Q: The target is Bridging integrator 3 from Sauria, with this sequence: FKNPHRFSGVFPSLNMAVKRREQVLQDYKRLQSKVEKYEEKEKTGPILTKLHQAREELRPVKDDFEAKNKQLLEEMPKFYSSRTDYFKPSFESLIRAQ

The starting nanobody, numbered sequentially along its chain, is: QVQLQESGGGLVQAGGSLRLSCAASGRITNNYVMGWFRQAPGTEREFVAAINLGKGKTYYADSVKGRFTISIDKAKNTVYLQMNSLKPEDTAVYYCAAIAIRLSLGGEDYWGQGTQVTVSS

Co-folded model of the target and the binder:
Amino acid sequence: FKNPHRFSGVFPSLNMAVKRREQVLQDYKRLQSKVEKYEEKEKTGPILTKLHQAREELRPVKDDFEAKNKQLLEEMPKFYSSRTDYFKPSFESLIRAQ
Amino acid sequence: QVQLQESGGGLVQAGGSLRLSCAASGRITNNYVMGWFRQAPGTEREFVAAINLGKGKTYYADSVKGRFTISIDKAKNTVYLQMNSLKPEDTAVYYCAAIAIRLSLGGEDYWGQGTQVTVSS
Repeated sequence: FKNPHRFSGVFPSLNMAVKRREQVLQDYKRLQSKVEKYEEKEKTGPILTKLHQAREELRPVKDDFEAKNKQLLEEMPKFYSSRTDYFKPSFESLIRAQ
Repeated sequence: QVQLQESGGGLVQAGGSLRLSCAASGRITNNYVMGWFRQAPGTEREFVAAINLGKGKTYYADSVKGRFTISIDKAKNTVYLQMNSLKPEDTAVYYCAAIAIRLSLGGEDYWGQGTQVTVSS
């Protein structure tokens, strides 16, 4: 049965989606920590300005992460579906070889 | 959901006074600092004044200290900025803001649409 290598080859787009999500997650975590740092400080004028700027920087990165995470969750059922179709022809080939 | 509505802007001669109001149409909790920012054409938005709703502590930009006074009427859910001894460099759109102390406690930052203040020399 020669198809075990095709499982690793069938999911390269899933691996890329996971990797892209992880790259954005690192930026998201860094920016979230920056916001939390300013949230811990007394809300003087300079701190309020920096907090607003940090939150505006965080917003597009958070949105990007959520979009990539949603895309990954939508792609997972398709990969399960393609696995089911993948096995059907091999059973018939095995029967003929006997 | 909170909406902030500014009023009281206009045209005034240098040395004059204006009082800005910012009415909030929703619940503003002690998780907020209320304040005023301003933006002149071609510049970044700059801090003017703020009041911490819990402790009542106020903060001012150096450029307005002694001339501007922030206050709050909690019963009316309204923040005021009394602007005295106005100078041409005070000319800007003034924005009211409610800045969440922590986003994890719920809510978000709110901004008004701004009110124009123009000080002629």

A: Every structure and outcome here is a computed prediction, unconfirmed by experiment.

Q: Is V33G affinity-enhancing, affinity-reducing or neutral?

A: Strongly affinity-reducing, by prediction. In CDR1, Val33 rests against the target's Lys43 and Leu48. Glycine has no side chain to fill that space, which may explain why the mutant has no reliable bound model. The starting nanobody remains the parent sequence.

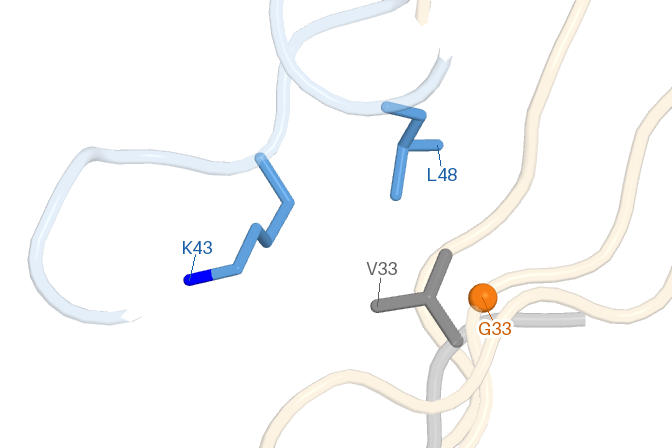
V33G beside target Lys43 and Leu48, with the old side chain gray, the new one orange and target residues blue. These views use one predicted model apiece and draw its polar contacts as dashes; some don't hold up in repeat predictions, and the text doesn't count them.

Q: Is binding lower or higher after I99F+R102K?

A: Predicted binding is higher. In CDR3, Phe99 keeps isoleucine's contact with target Leu48, and its larger ring also reaches His52. The binder's Lys102 still lies against target Glu39 but lacks arginine's salt bridge to Glu40. The added packing plausibly helps, though this pair cannot separate the edits. Both enter the parent sequence.

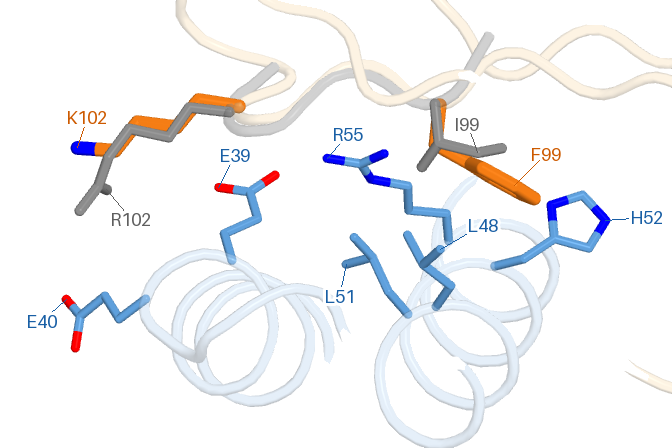
I99F+R102K with target Glu39, Glu40, Leu48 and His52.

Q: Which binds more tightly, the K57R+Y59R mutant or the parent sequence?

A: Neither; they are modelled as about equivalent. In CDR2, Arg57 preserves lysine's salt bridge to target Glu42. Arg59 replaces tyrosine's hydrogen bond to that glutamate with a salt bridge, retaining packing on target Thr44 but losing it on Glu42 and Lys43. Gains and losses may cancel, and neither edit is kept.

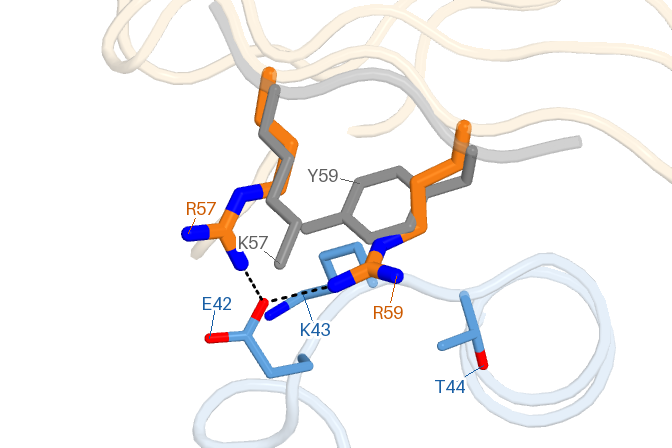
K57R+Y59R with target Glu42, Lys43 and Thr44.

Q: Imagine the parent sequence with Y59P+D109R. How would its affinity compare?

A: Far lower affinity is expected, with no convincing placement on the target. Proline cannot reproduce Tyr59's hydrogen bond to target Glu42. In CDR3, Asp109 bonds to target His52 and pairs with Arg55, which another arginine would probably repel. Either edit could be responsible.

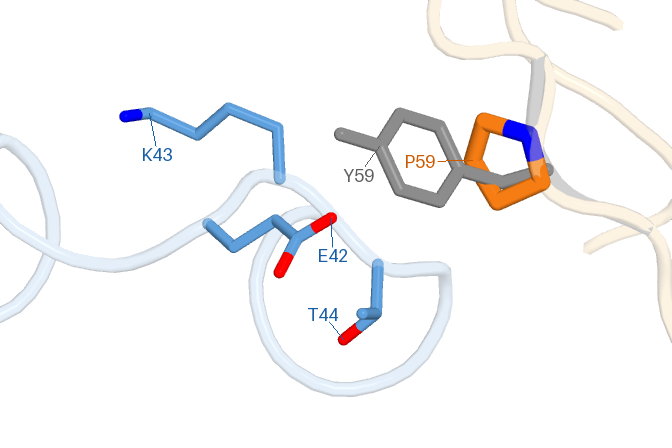
Y59P laid onto the parent's pose, with target Glu42, Lys43 and Thr44.

Q: Is the nanobody a worse binder after I101F?

A: Yes, much worse in the prediction. The binder's Ile101 makes a backbone hydrogen bond to target Arg55, whereas the mutant's binding position is uncertain. A backbone contact does not explain this side-chain preference, though the ring might crowd the loop.

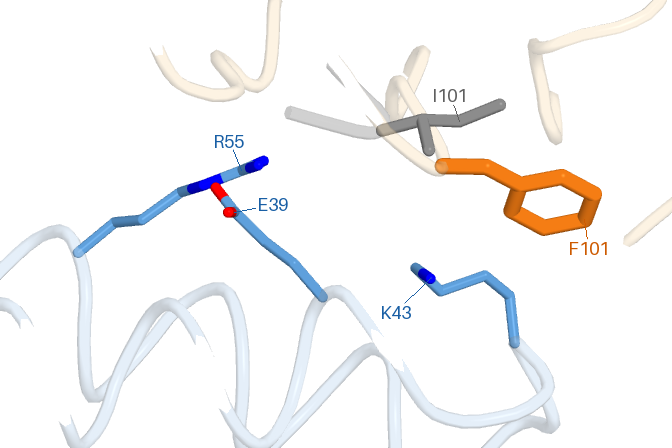
I101F with target Glu39, Lys43 and Arg55.

Q: Does it bind better with K102E?

A: No, it is predicted to bind far worse, and no dependable complex emerges. The binder's Lys102 lies against target Glu39, next to Glu40, so glutamate probably brings repulsion to an already acidic patch.

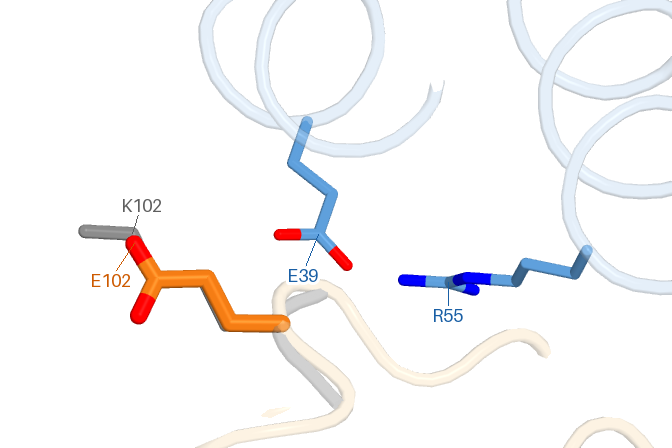
K102E with target Glu39 and Arg55.

Q: How would you classify A100Q?

A: As affinity-reducing in the model. Like alanine, Gln100 makes a backbone hydrogen bond to target Arg55, but neighbouring CDR3 contacts change. Ile101 gains target Lys43, Lys102 leaves target Glu39, and Leu103 loses its hold on target Glu39 and Arg55. The longer side chain seems to shift the loop.

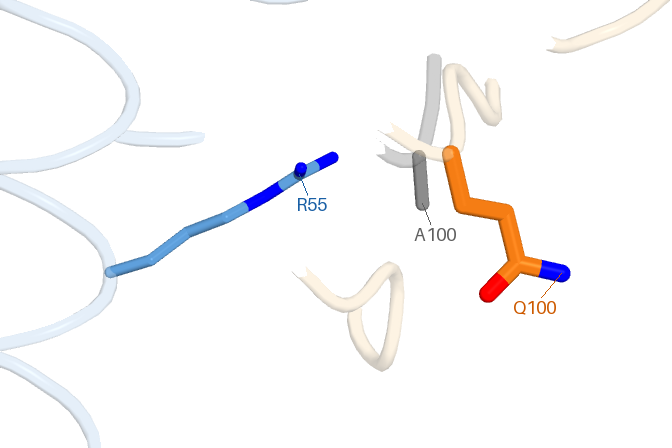
A100Q with target Arg55.

Q: Does Y59H lower or raise binding?

A: It raises predicted binding. His59 keeps tyrosine's hydrogen bond to target Glu42 and its packing on Glu42 and Thr44. Contact with target Lys43 disappears, as does the salt bridge from the binder's Lys57. The smaller polar ring may suit this target loop, but the contacts do not explain the gain. Y59H joins the parent sequence.

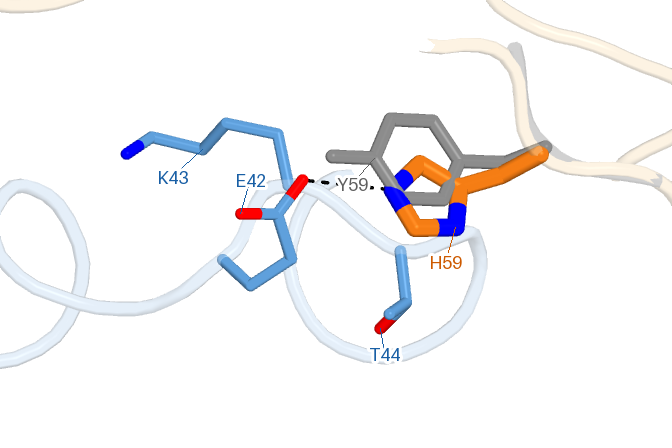
Y59H with target Glu42, Lys43 and Thr44.

Q: Between K102R and this parent sequence, which holds the target more tightly?

A: They look equivalent in the prediction, so lysine stays. Both long, positive side chains lean on target Glu39. This suggests that Phe99 supplies the earlier gain from I99F+R102K.

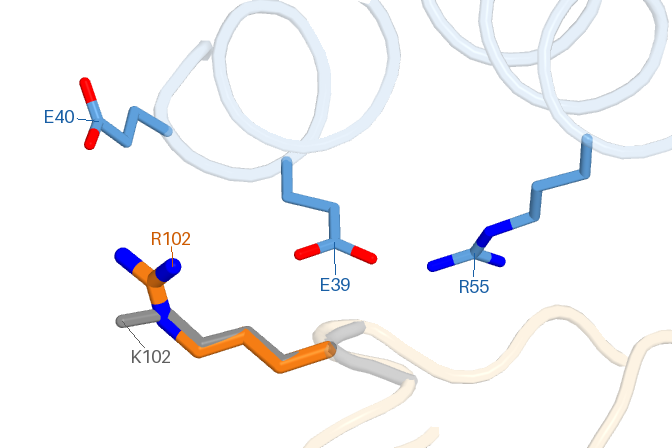
K102R with target Glu39, Glu40 and Arg55.

Q: Suppose a mutant differs only by H59F+D109E. What happens to affinity?

A: Computed affinity falls sharply. Phe59 touches target Thr44 but cannot make histidine's hydrogen bond to Glu42. The longer Glu109 retains the bonds to target His52 and Arg55, yet approaches the like-charged Glu56. The binder's Ala100 and Ile101 also lose their backbone bonds to target Arg55. Neither edit can be blamed alone.

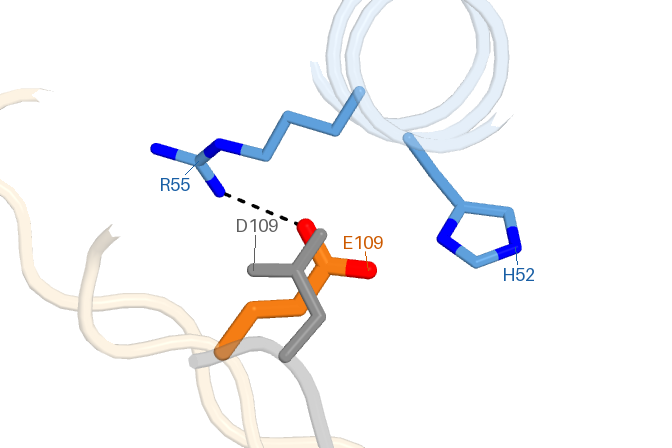
D109E with target His52 and Arg55.

Q: Does F99Y+K102L make a worse binder?

A: Yes, a far worse one is predicted. Tyr99 keeps phenylalanine's contacts, adding target Leu51 and a hydrogen bond to the backbone of Leu48. Uncharged Leu102, however, leaves target Glu39 and finds no lasting partner. Losing the charge may outweigh the additions, although tyrosine could carry its own cost.

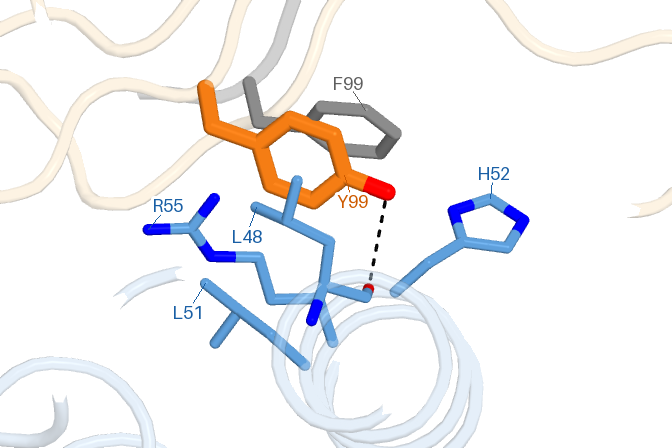
F99Y with target Leu48, Leu51, His52 and Arg55.

Q: Is binding better with K102N?

A: No, modelled binding is worse. Asn102 touches target Glu39 just as lysine does, so the contacts offer no clear explanation. Together with the other substitutions here, it suggests that positive charge matters near this acidic patch.

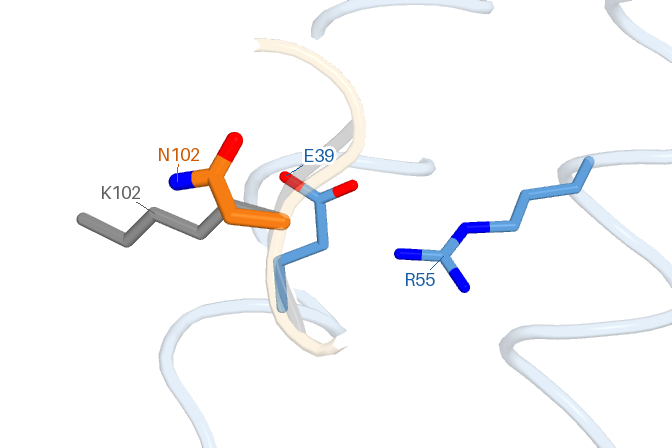
K102N with target Glu39 and Arg55.

Q: Is H59Y+F99I enhancing, reducing or neutral for affinity?

A: Reducing, by prediction. Tyr59 regains target Lys43, but Ile99 no longer reaches target His52, and the binder's Asp109 and framework Trp111 lose their hydrogen bonds to that histidine. This double reversion supports keeping His59 and Phe99 without separating their contributions.

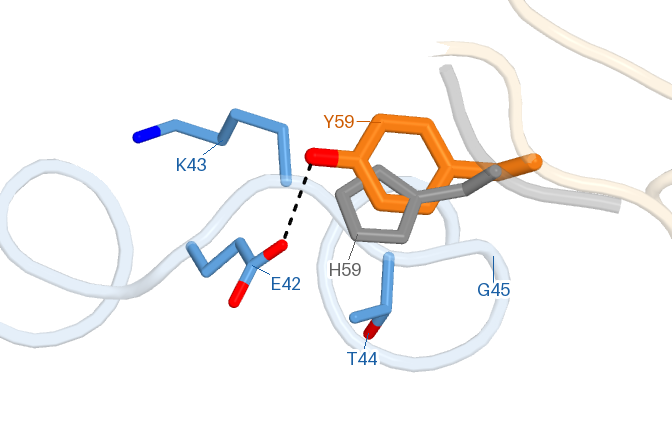
H59Y with target Glu42, Lys43, Thr44 and Gly45.

Q: After A100P, is binding lower or higher?

A: It is computed to be higher. Pro100 preserves alanine's backbone hydrogen bond to target Arg55, although neighbouring Ile101 loses its own. The binder's Glu108 gains a salt bridge to target Arg59, and Asp109 settles against target His52. Proline's restricted backbone may hold CDR3 in a useful shape. The parent sequence takes on A100P.

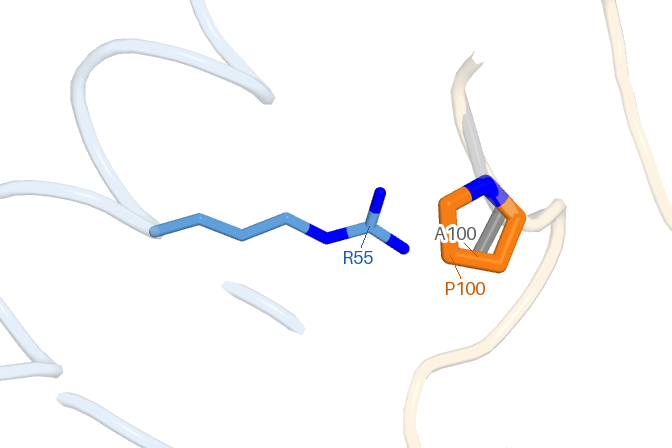
A100P with target Arg55.

Q: Compare D109Y with that parent sequence. Which binds more tightly?

A: The parent sequence, by a wide predicted margin. Its Asp109 hydrogen-bonds to target His52 and forms a salt bridge with Arg55. Tyrosine removes the charge and adds bulk, which is probably why the mutant cannot be placed with confidence.

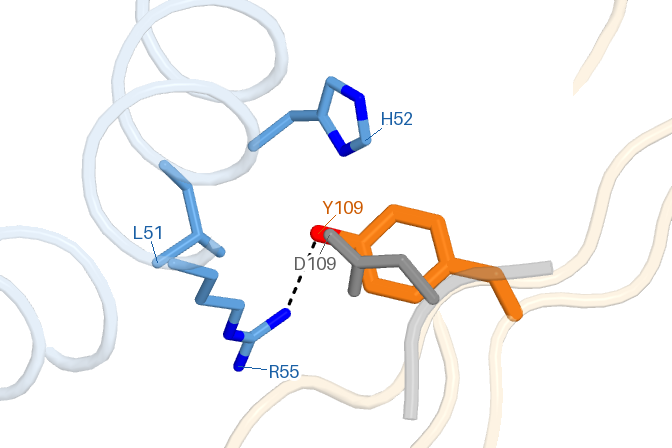
D109Y with target Leu51, His52 and Arg55.

Q: Picture a version with just P100L. How would affinity compare?

A: It is expected to be lower. Leu100 retains the backbone bond to target Arg55, but the binder's Lys102 loses target Glu39 and the Glu40 salt bridge it makes in this parent. Leu103's backbone bond to target Glu39 also goes. As with glutamine, a longer side chain appears to displace the loop.

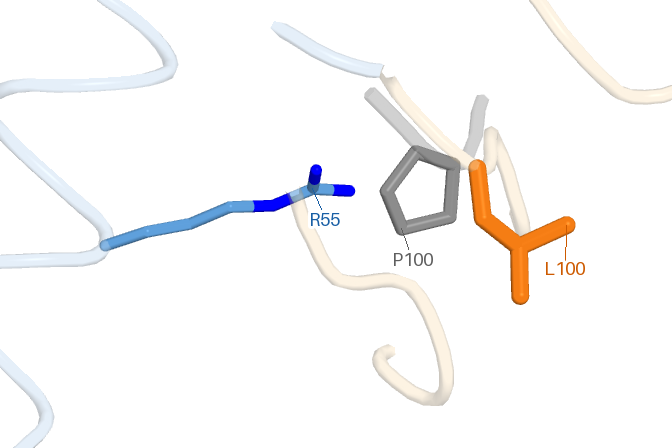
P100L with target Arg55.

Q: Is the binder worse with E108Q?

A: No, predicted binding is about the same. Gln108 gives up glutamate's salt bridge to target Arg59 and makes no persistent contact, so that bridge seems to contribute little. The parent sequence keeps Glu108.

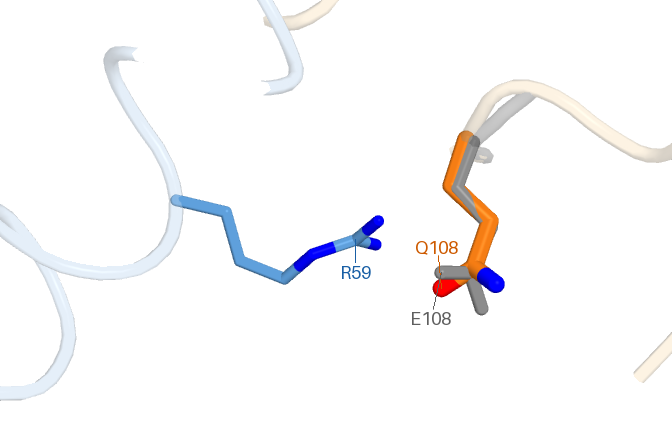
E108Q with target Arg59.

Q: Does F99L improve binding?

A: No, computed binding is much worse. Phe99 sits against target Leu48 and His52, whereas leucine only grazes them, and the binder's Trp111 loses its hydrogen bond to that histidine. Hydrophobicity alone seems insufficient without the ring's reach and flat face.

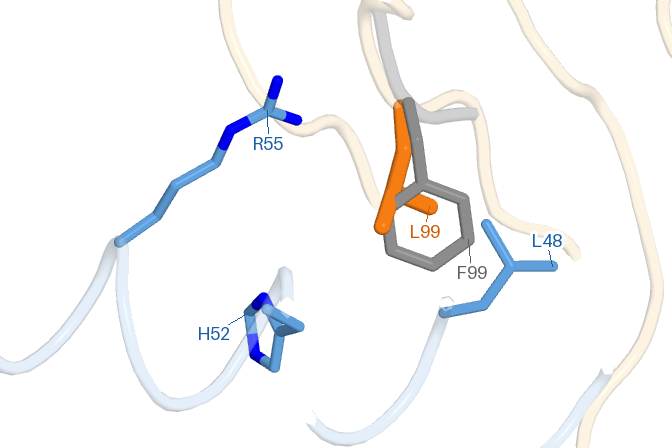
F99L with target Leu48, His52 and Arg55.

Q: How does A50V+L103D classify?

A: As strongly affinity-reducing in the prediction. In CDR2, Val50 packs against target Leu48, which alanine hardly reaches. Asp103 keeps the backbone bond to target Glu39, but loses leucine's packing on Arg55 and puts a negative charge beside Glu39. Repulsion is a plausible cause, though neither edit is isolated. Neither is kept.

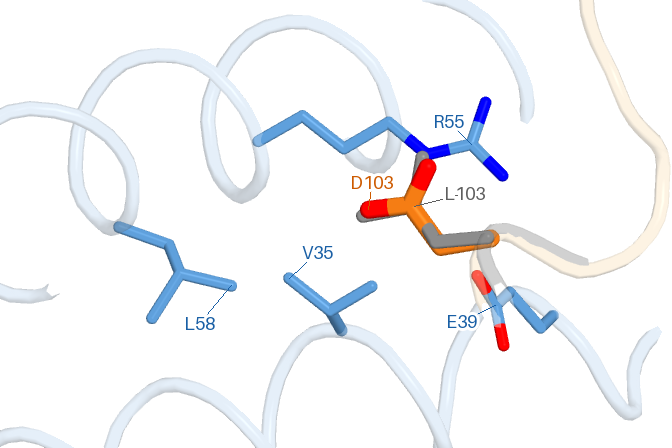
L103D with target Val35, Glu39, Arg55 and Leu58.

Q: Which design comes out best overall?

A: The one carrying Y59H+I99F+A100P+R102K. It is predicted to bind far better than the start, with moderate confidence in the modelled interface. Its sequence is: QVQLQESGGGLVQAGGSLRLSCAASGRITNNYVMGWFRQAPGTEREFVAAINLGKGKTHYADSVKGRFTISIDKAKNTVYLQMNSLKPEDTAVYYCAAFPIKLSLGGEDYWGQGTQVTVSS

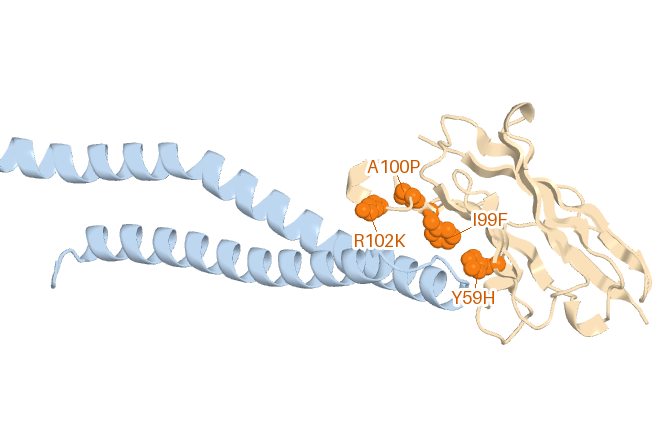
The whole final complex, with the target pale blue, the binder pale orange and side chains changed from the start as orange spheres.

Q: What does this target want from a binder?

A: The predictions favor a CDR3 with phenylalanine at 99 against target Leu48 and His52, proline at 100, lysine or arginine at 102 near target Glu39 and Glu40, and aspartate at 109 engaging target His52 and Arg55. Elsewhere they favor valine at 33 and a hydrogen-bond donor at 59 facing target Glu42, with histidine the best of those tried. The charge at binder position 108 looks dispensable.

In the binder, they disfavor glycine at 33, leucine at 99, longer side chains at 100, phenylalanine at 101, neutral or acidic residues at 102, and tyrosine at 109. An acid at 103 also looks risky, though that evidence comes from a paired edit.